The target was the CheW-like domain-containing protein from Pseudoclostridium thermosuccinogenes.

Target sequence: MSEIQLAVVKVKDEVFGVDSSCIKQIVKYQDVKKAKNMPDFIEGFVRHQDEDIPVVGLAGKLGLGETEATKKTKILLTRAGEFSLGFTVDDVTELVKYEDREIVPIPDVIRRAGNSHIKYIGRKDDDILCILDLNGILSKEEADKLKEKSGS

Starting minibinder: EEEKEFLEEFKEYLKDLKEEGLVTNAEIEKFEERADEVVANEKKRPRSRKRAAFRLIRKYISFFEENKEKLSNEDKQEIVALVMFLLGALAR

This is the structural model for those sequences.
């Protein structure tokens, strides 16, 4: 029997799970420096431990609107392959554990072709939780554009 | 109201799949039961986790409609199974 630990995050009026093993750190939203020459999906950069980390707005990527920062807004600092990446969420409400039997995978044909970015569905205690695939949130083209800018 | 509309649309697809031998009468009856429960509970829905699930079901039904001529029989059955699973969770 295996378990997955999830961070429960709020993005606009919706709530998602995120595999906490993908998250290196959760930081408060702070002054995000906008950048002229970055792709539109990048909200800007945040300074963390002497590194400028690009920040993606999950609300925008999920088609839910634009990030509207508040005192509850958080940035999930993750690693996307070779570099660090931040994801803005409107809140992080709890950490929960789901067992393998409580997780249903989404068929690959739907996940890859759809714009949902959902990898699993969790069902526990008569509740449901859509679980995001942060590793797949950026397309290959988007990730390549980020590498070009970050390499300079 | 929007939930009722797209659930009725998917019921029509289930009938087509039954004629193709991909879905049984029992599965259609279970779909109808769950869909009726979801519609009956629409007025009292929690806003957060269930909203994400409803958006996902809508995306899957739209994906099915746009791609049904390209989907394998196995993919069609997997989509039906996922929709049924989500409806069961939402019916509570």
């Amino acid at each position: 029997m295996s378990e997955i630990q999830l961070a429960v995050v709020k993005v606009k009026d919706e709530v998602f799970g995120v595999d906490s093993s993908c998250i290196k750190q959760i930081v408060k939203y702070q002054d995000v420096k906008k950048a002229k020459n970055m792709p539109d999906f990048i909200e800007g950069f945040v300074r963390h431990q002497d590194e400028d980390i690009p920040v993606v707005g999950l609300a925008g990527k999920l088609g839910l609107g634009e990030t509207e920062a508040t005192k509850k807004t958080k940035i999930l600092l993750t690693r996307a392959g070779e570099f660090s990446l931040g994801f803005t969420v409107d809140d992080v409400t709890e950490l929960v554990k789901y067992e393998d039997r409580e997780i249903v995978p989404i068929p690959d044909v739907i996940r890859r072709a759809g714009n949902s970015h959902i990898k699993y569905i969790g069902r526990k205690d008569d509740d449901i939780l859509c679980i995001l695939d942060l590793n797949g949130i950026l397309s290959k083209e988007e990730a390549d554009k980020l590498k070009e800018k970050s390499g300079s | 109201e929007e939930e009722k509309e797209f659930l009725e649309e998917f019921k029509e697809y289930l009938k087509d799949l039954k004629e193709e031998g991909l879905v049984t009468n029992a599965e259609i009856e279970k779909f109808e039961e769950r869909a009726d429960e979801v519609v009956a509970n629409e007025k009292k829905r929690p806003r957060s986790r269930k909203r994400a699930a409803f958006r996902l079901i809508r995306k899957y039904i739209s994906f099915f409609e746009e791609n049904k001529e390209k989907l394998s029989n196995e993919d069609k059955q997997e989509i039906v199974a996922l929709v049924m699973f989500l409806l069961g969770a939402l019916a509570r």

No affinity measurements lie behind any of this; the structures and binding outcomes are all computed predictions.

In round 1, after R55Y/L82W, predicted affinity was about the same. In binder helix 3, R55 had formed a salt bridge with target E14 and touched L64. Tyrosine gave up E14, kept L64 and hydrogen-bonded to the target's L62 backbone. In helix 4, tryptophan extended L82's contact with target I106 to P107, I110 and I121. Binder R49, K59 and Y60 lost contacts, so gains and losses may have cancelled. The starting design remained the incumbent.

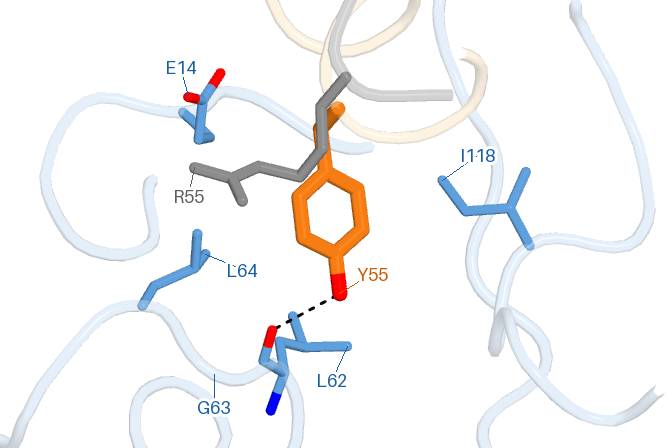
R55Y near target E14, L62 and L64, with the old side chain gray, the new one orange and target residues blue. Only one of the repeated predictions is pictured each time, with dashes for its possible hydrogen bonds; some don't hold up in repeat predictions, and the text doesn't count them.

Round 2 tried R47K/R55I, which, relative to the incumbent, was predicted to bind worse. Both sites lay in helix 3, where R47 had no lasting hold on the target. The variant could not be placed reliably. Isoleucine cannot pair with target E14, which may have mattered, though tyrosine had given up that bridge without a net penalty.

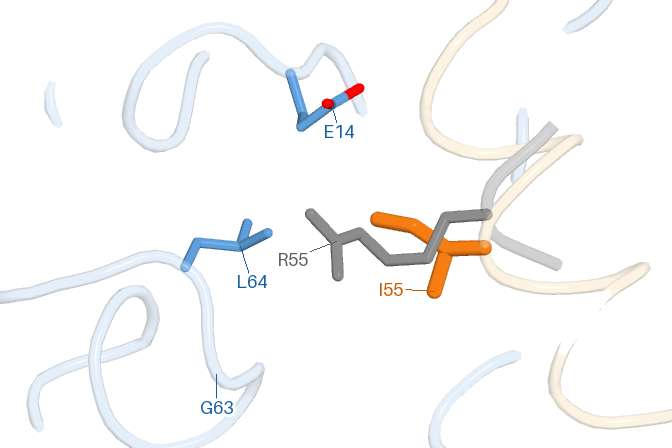
R55I with target E14, G63 and L64.

With A52L/R55N in place in round 3, the target was predicted to be engaged about as well as by the incumbent. Binder A52 had nestled from helix 3 against target E14, F16 and C130. In a shifted pose, leucine only grazed I128 and asparagine held nothing consistently. Contacts with target V15 and E94 disappeared, while binder L71 found target V109. The contacts do not explain the tie, and the incumbent stayed.

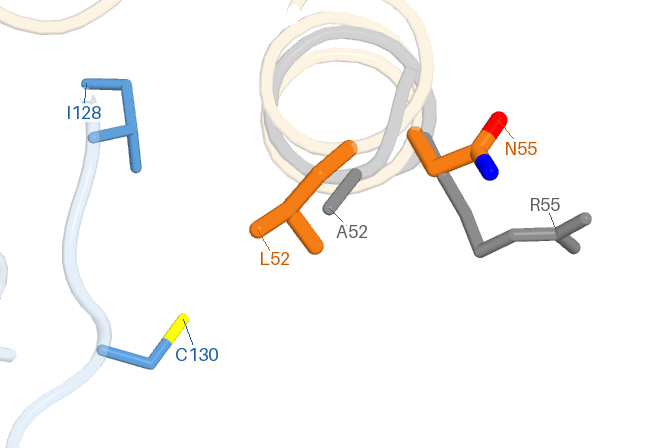
A52L/R55N near target I128 and C130, with the old binder superimposed on the new pose.

Round 4's R49Y/F85A seemed to hurt predicted binding badly, leaving no dependable pose. Binder R49, in helix 3, had lain against target V15, I128 and L129 while forming salt bridges with E94 and D127. Binder F85, in helix 4, had covered target V104, I121 and R123. Tyrosine lacks the charge and alanine the ring, so either could have been responsible.

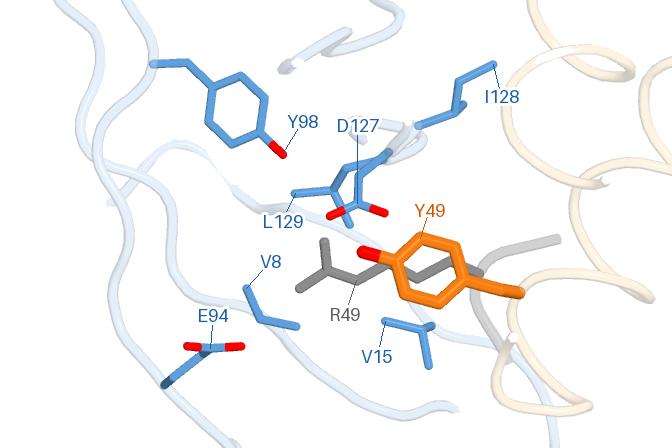
R49Y among target V15, E94, D127, I128 and L129.

In round 5, S48W was expected to weaken the complex. The small serine in helix 3 had rested against target V15, on a β-strand. With tryptophan, the model gave no trustworthy placement, suggesting too little room for a bulky ring where helix met strand.

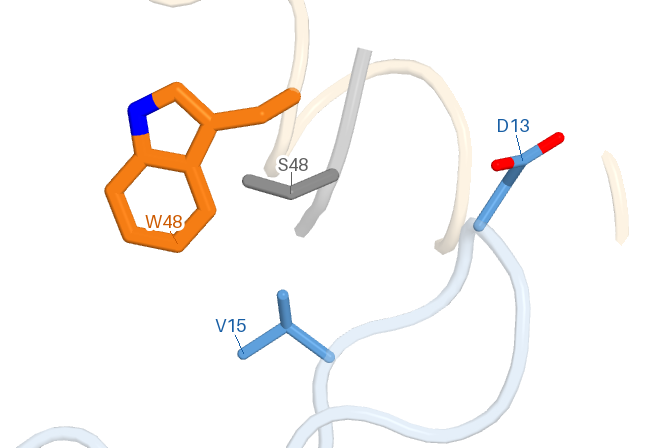
S48W beside target D13 and V15.

The F63L variant of round 6 was predicted to bind less tightly than the incumbent. From helix 3, F63 had touched I110 and A113 on a target helix. Leucine kept the hydrophobicity, but the pose became uncertain. As this substitution came alone, it suggested that the ring's reach or flat shape mattered.

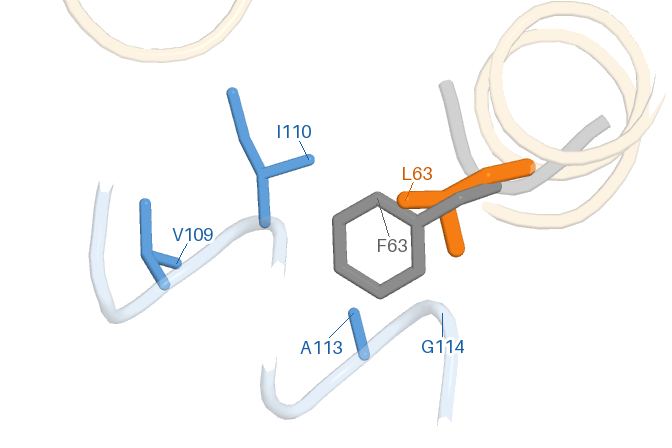
F63L facing target V109, I110, A113 and G114.

After R55P/F63I in round 7, predicted affinity was far lower, and no reliable complex emerged. Proline removed the charge facing target E14 and could have kinked helix 3. Isoleucine, like leucine, took away the ring beside target I110 and A113. Their separate costs were unknown.

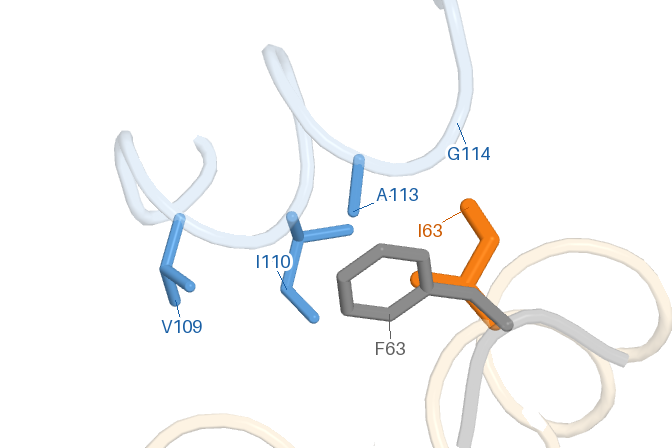
F63I with target V109, I110, A113 and G114.

Round 8 brought S48G/I79P, which was predicted to bind better than the incumbent. Where serine had simply touched target V15, glycine formed a backbone-to-backbone hydrogen bond with it. In helix 4, proline did not retain I79's steady contact with target I110. Binder R55 gained a hydrogen bond to the target's L62 backbone, while binder K59 left target S116. A closer approach at position 48 would fit the tryptophan result, but neither substitution was isolated. Both were carried forward.

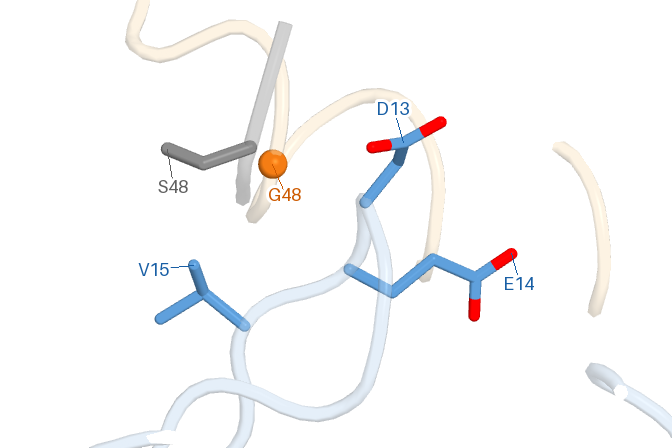
S48G against target D13, E14 and V15.

With D75L in place in round 9, the target was predicted to be engaged worse than by the incumbent. In the incumbent's helix 4, D75 had touched target V109 and formed a salt bridge with R112. Leucine held neither, and binder E78 lost target P107. This edge of the interface apparently gained more from a complementary charge than from extra hydrophobicity.

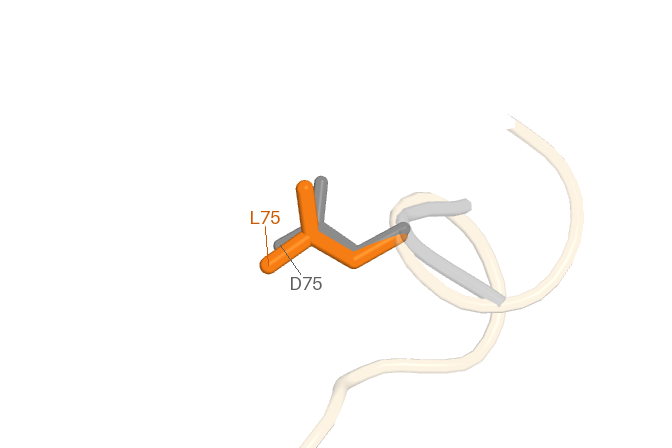
D75L with the old binder overlaid on the new pose and no target residue near enough to draw.

Round 10's F64R seemed to help predicted binding. In the incumbent, this helix 3 phenylalanine had touched target I110, whereas arginine made no persistent target contact. Binder L56, however, gained contact and a backbone hydrogen bond with target N115, and binder K59 bonded to the target's G114 backbone. The benefit may have been indirect, with helix 3 settling better once the ring was gone. This variant became the incumbent.

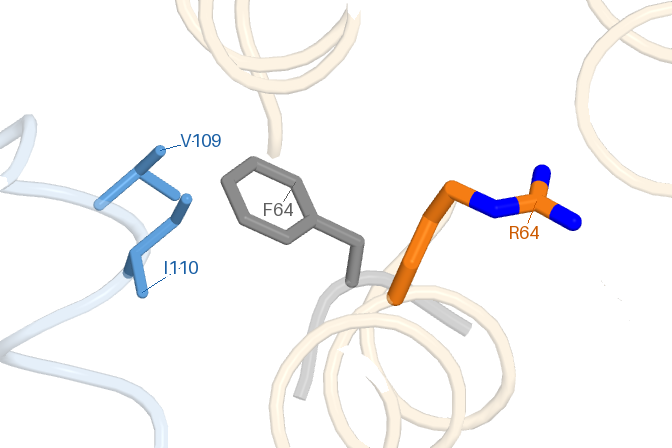
F64R near target V109 and I110.

In round 11, R45L/L56Y was expected to weaken the complex greatly. In a binder loop, R45 had hydrogen-bonded to the target's D126 backbone; leucine touched D127 and I128 instead. In helix 3, tyrosine kept L56's contacts with target I110 and I118 and added I106 and S116, but lost N115. Binder K59 also left N115, and binder Y60 left target V109 and A113. The larger ring may have displaced its neighbors, though the lost loop bond could also have contributed.

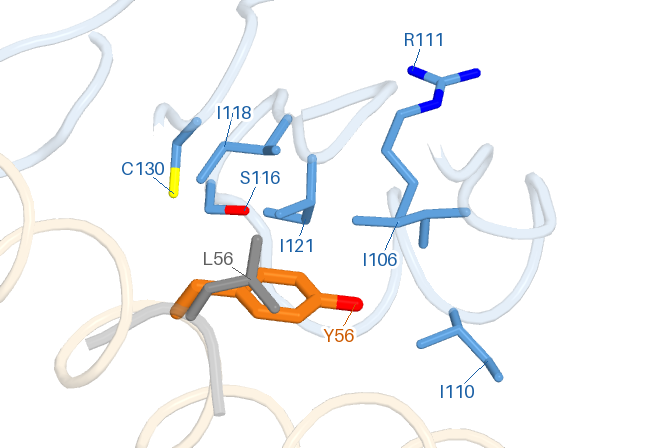
L56Y among target I106, I110, S116 and I118.

The A53V/R55F variant of round 12 was predicted to bind far less tightly than the incumbent and had no credible pose. In helix 3, A53 had only brushed target I128 and C130. Phenylalanine could reproduce neither R55's salt bridge with target E14 nor its hydrogen bond to L62. Since tyrosine had been tolerated at 55 earlier, ring size alone was an unlikely cause. The missing polar group or a crowded, β-branched valine was more plausible.

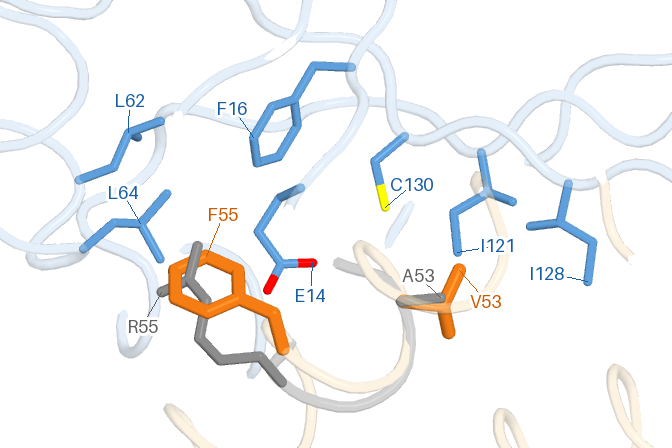
A53V/R55F with target E14, F16, L62, L64, I128 and C130.

After R49F/K59L in round 13, predicted affinity was much lower, with no convincing placement. Both substitutions removed positive charges from helix 3. R49 had paired with target E94 and D127, and K59 had bonded to the target's G114 backbone and touched N115. Hydrophobic side chains can supply neither the salt bridges nor that hydrogen bond. Both aromatics tried at 49 had now fared badly, though each came with another substitution.

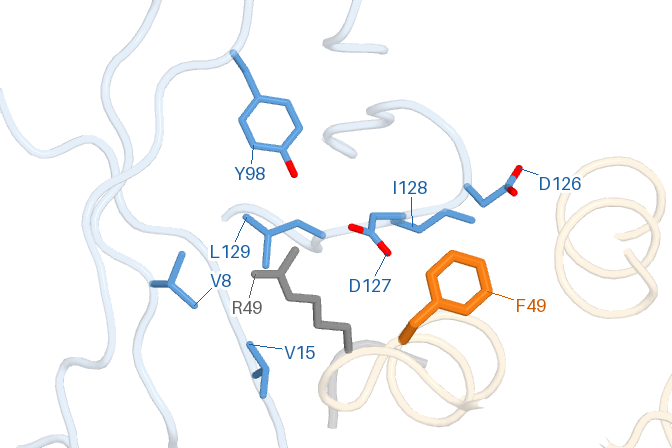
R49F beside target V15, D127, I128 and L129.

Round 14's F63E/F85H was computed to bind far worse than the incumbent. In helix 3, glutamate traded F63's contact with target A113 for a hydrogen bond to the G114 backbone, while binder K59 lost its own bond there. In helix 4, histidine kept target V104 and R123 and hydrogen-bonded to the latter. Binder L82 lost target I121, and binder R92 lost its salt bridge with target D126. The new polar bonds apparently did not make up for these losses.

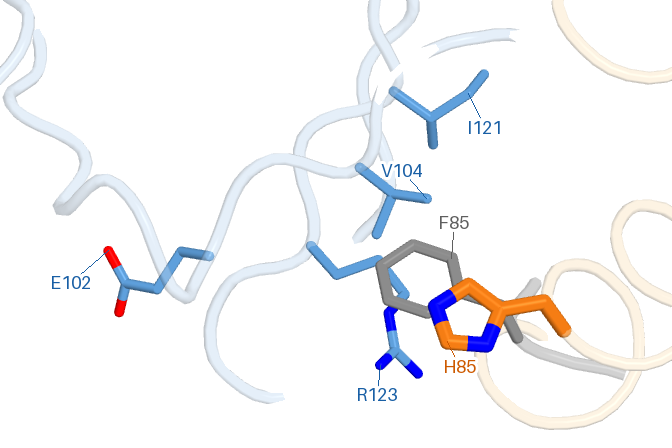
F85H near target E102, V104, I121 and R123.

With A53E/K59S in place in round 15, the target was predicted to be engaged less well than by the incumbent. Both lay in helix 3: glutamate pressed against target I128, and the short serine bonded to N115 instead of G114. The pose shifted, bringing binder L56 onto target I121 and C130 but placing binder R34 near the like-charged target R123. Binder G48 lost its backbone bond to target V15, and binder R49 lost its salt bridges, which plausibly outweighed the new packing.

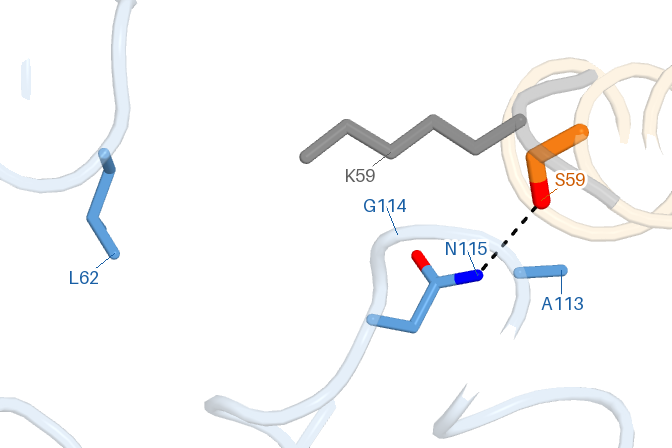
K59S near target A113, G114 and N115.

In round 16, F85Y/L86I seemed to help predicted binding. Both sat in helix 4. Tyrosine kept F85's contacts with target V104 and R123, reached I121 and added a backbone hydrogen bond with R123. Isoleucine touched target I121 and I128, as leucine had. Elsewhere, binder L56, K59 and E78 gained target I106, G114 and V109, respectively, although L56 left N115 and binder R49 lost its bridge to target D127. Snugger packing may explain the gain, but the substitutions were not tested separately. Both entered the incumbent.

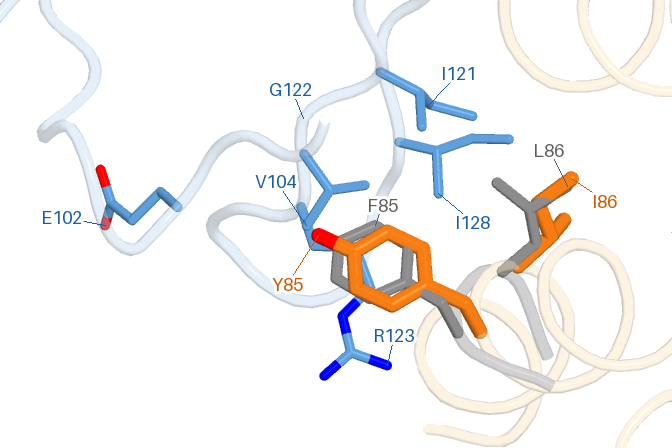
F85Y/L86I against target V104, I121, R123 and I128.

In round 17, R34M/R92Q was expected to weaken the complex substantially. Position 34, in helix 2, had no regular target contact with either side chain. At the binder's C-terminus, R92 had rested against target D126, which glutamine only skimmed. Binder E78 and L82 lost target V109 and I106, binder A89 moved from target D127 to I128, and binder R49 regained its D127 bridge. Removing positive charge near an acidic loop may have hurt, but the contacts do not clearly account for so large a drop.

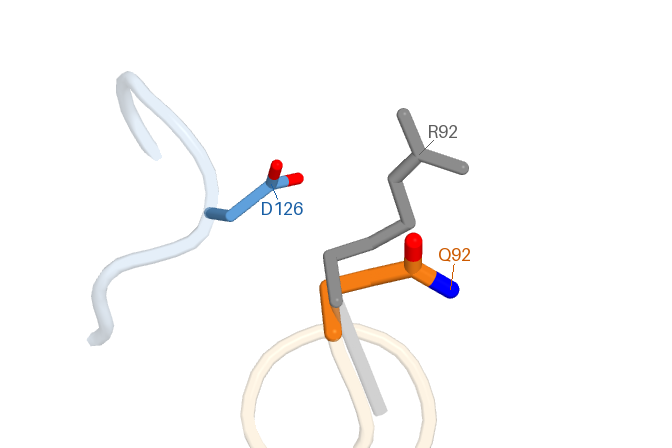
R92Q next to target D126.

The best design overall came from round 16. It carried S48G/F64R/I79P/F85Y/L86I, had a confidently modelled interface and was predicted to bind far better than the start.

Final sequence: EEEKEFLEEFKEYLKDLKEEGLVTNAEIEKFEERADEVVANEKKRPRGRKRAAFRLIRKYISFREENKEKLSNEDKQEPVALVMYILGALAR

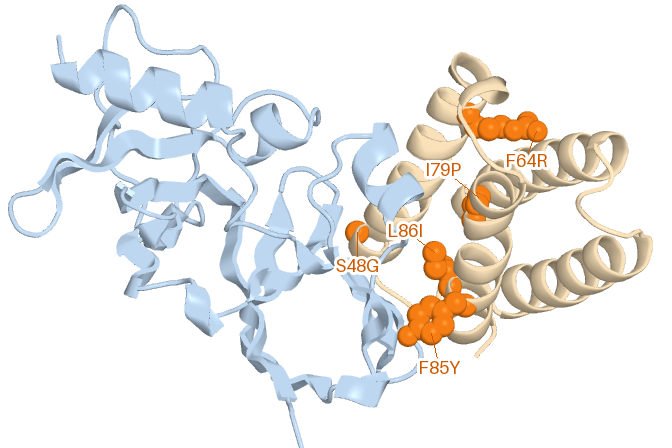
The whole final complex, with the target pale blue, the binder pale orange and side chains that differ from the start as orange spheres.

For this target, the predictions favored an interface carried by binder helices 3 and 4. Its hydrophobic core used L56, Y60, L82 and I86 against target I106, V109, I110, I118, I121 and I128. Phenylalanine suited position 63 beside target A113, and tyrosine suited 85 over target V104, I121 and R123. Small residues were favored where helix 3 approached the target's strands: glycine at 48 and, less certainly, alanine at 52 and 53.

Around that core, the predictions favored keeping charged side chains: R45 and R92 by target D126, R49 facing target E94, K59 reaching the target's G114 backbone, and D75 near target V109 and R112. R55 paired well with target E14, though some polar replacements were tolerated. Position 64 did better as an arginine off the interface than as a phenylalanine touching it.

The clearest things to avoid, each tested alone, were tryptophan at 48 and leucine at 63 or 75. Paired substitutions also argued, less directly, against aromatics at 49, tyrosine at 56, proline or purely hydrophobic residues at 55, and alanine or histidine at 85.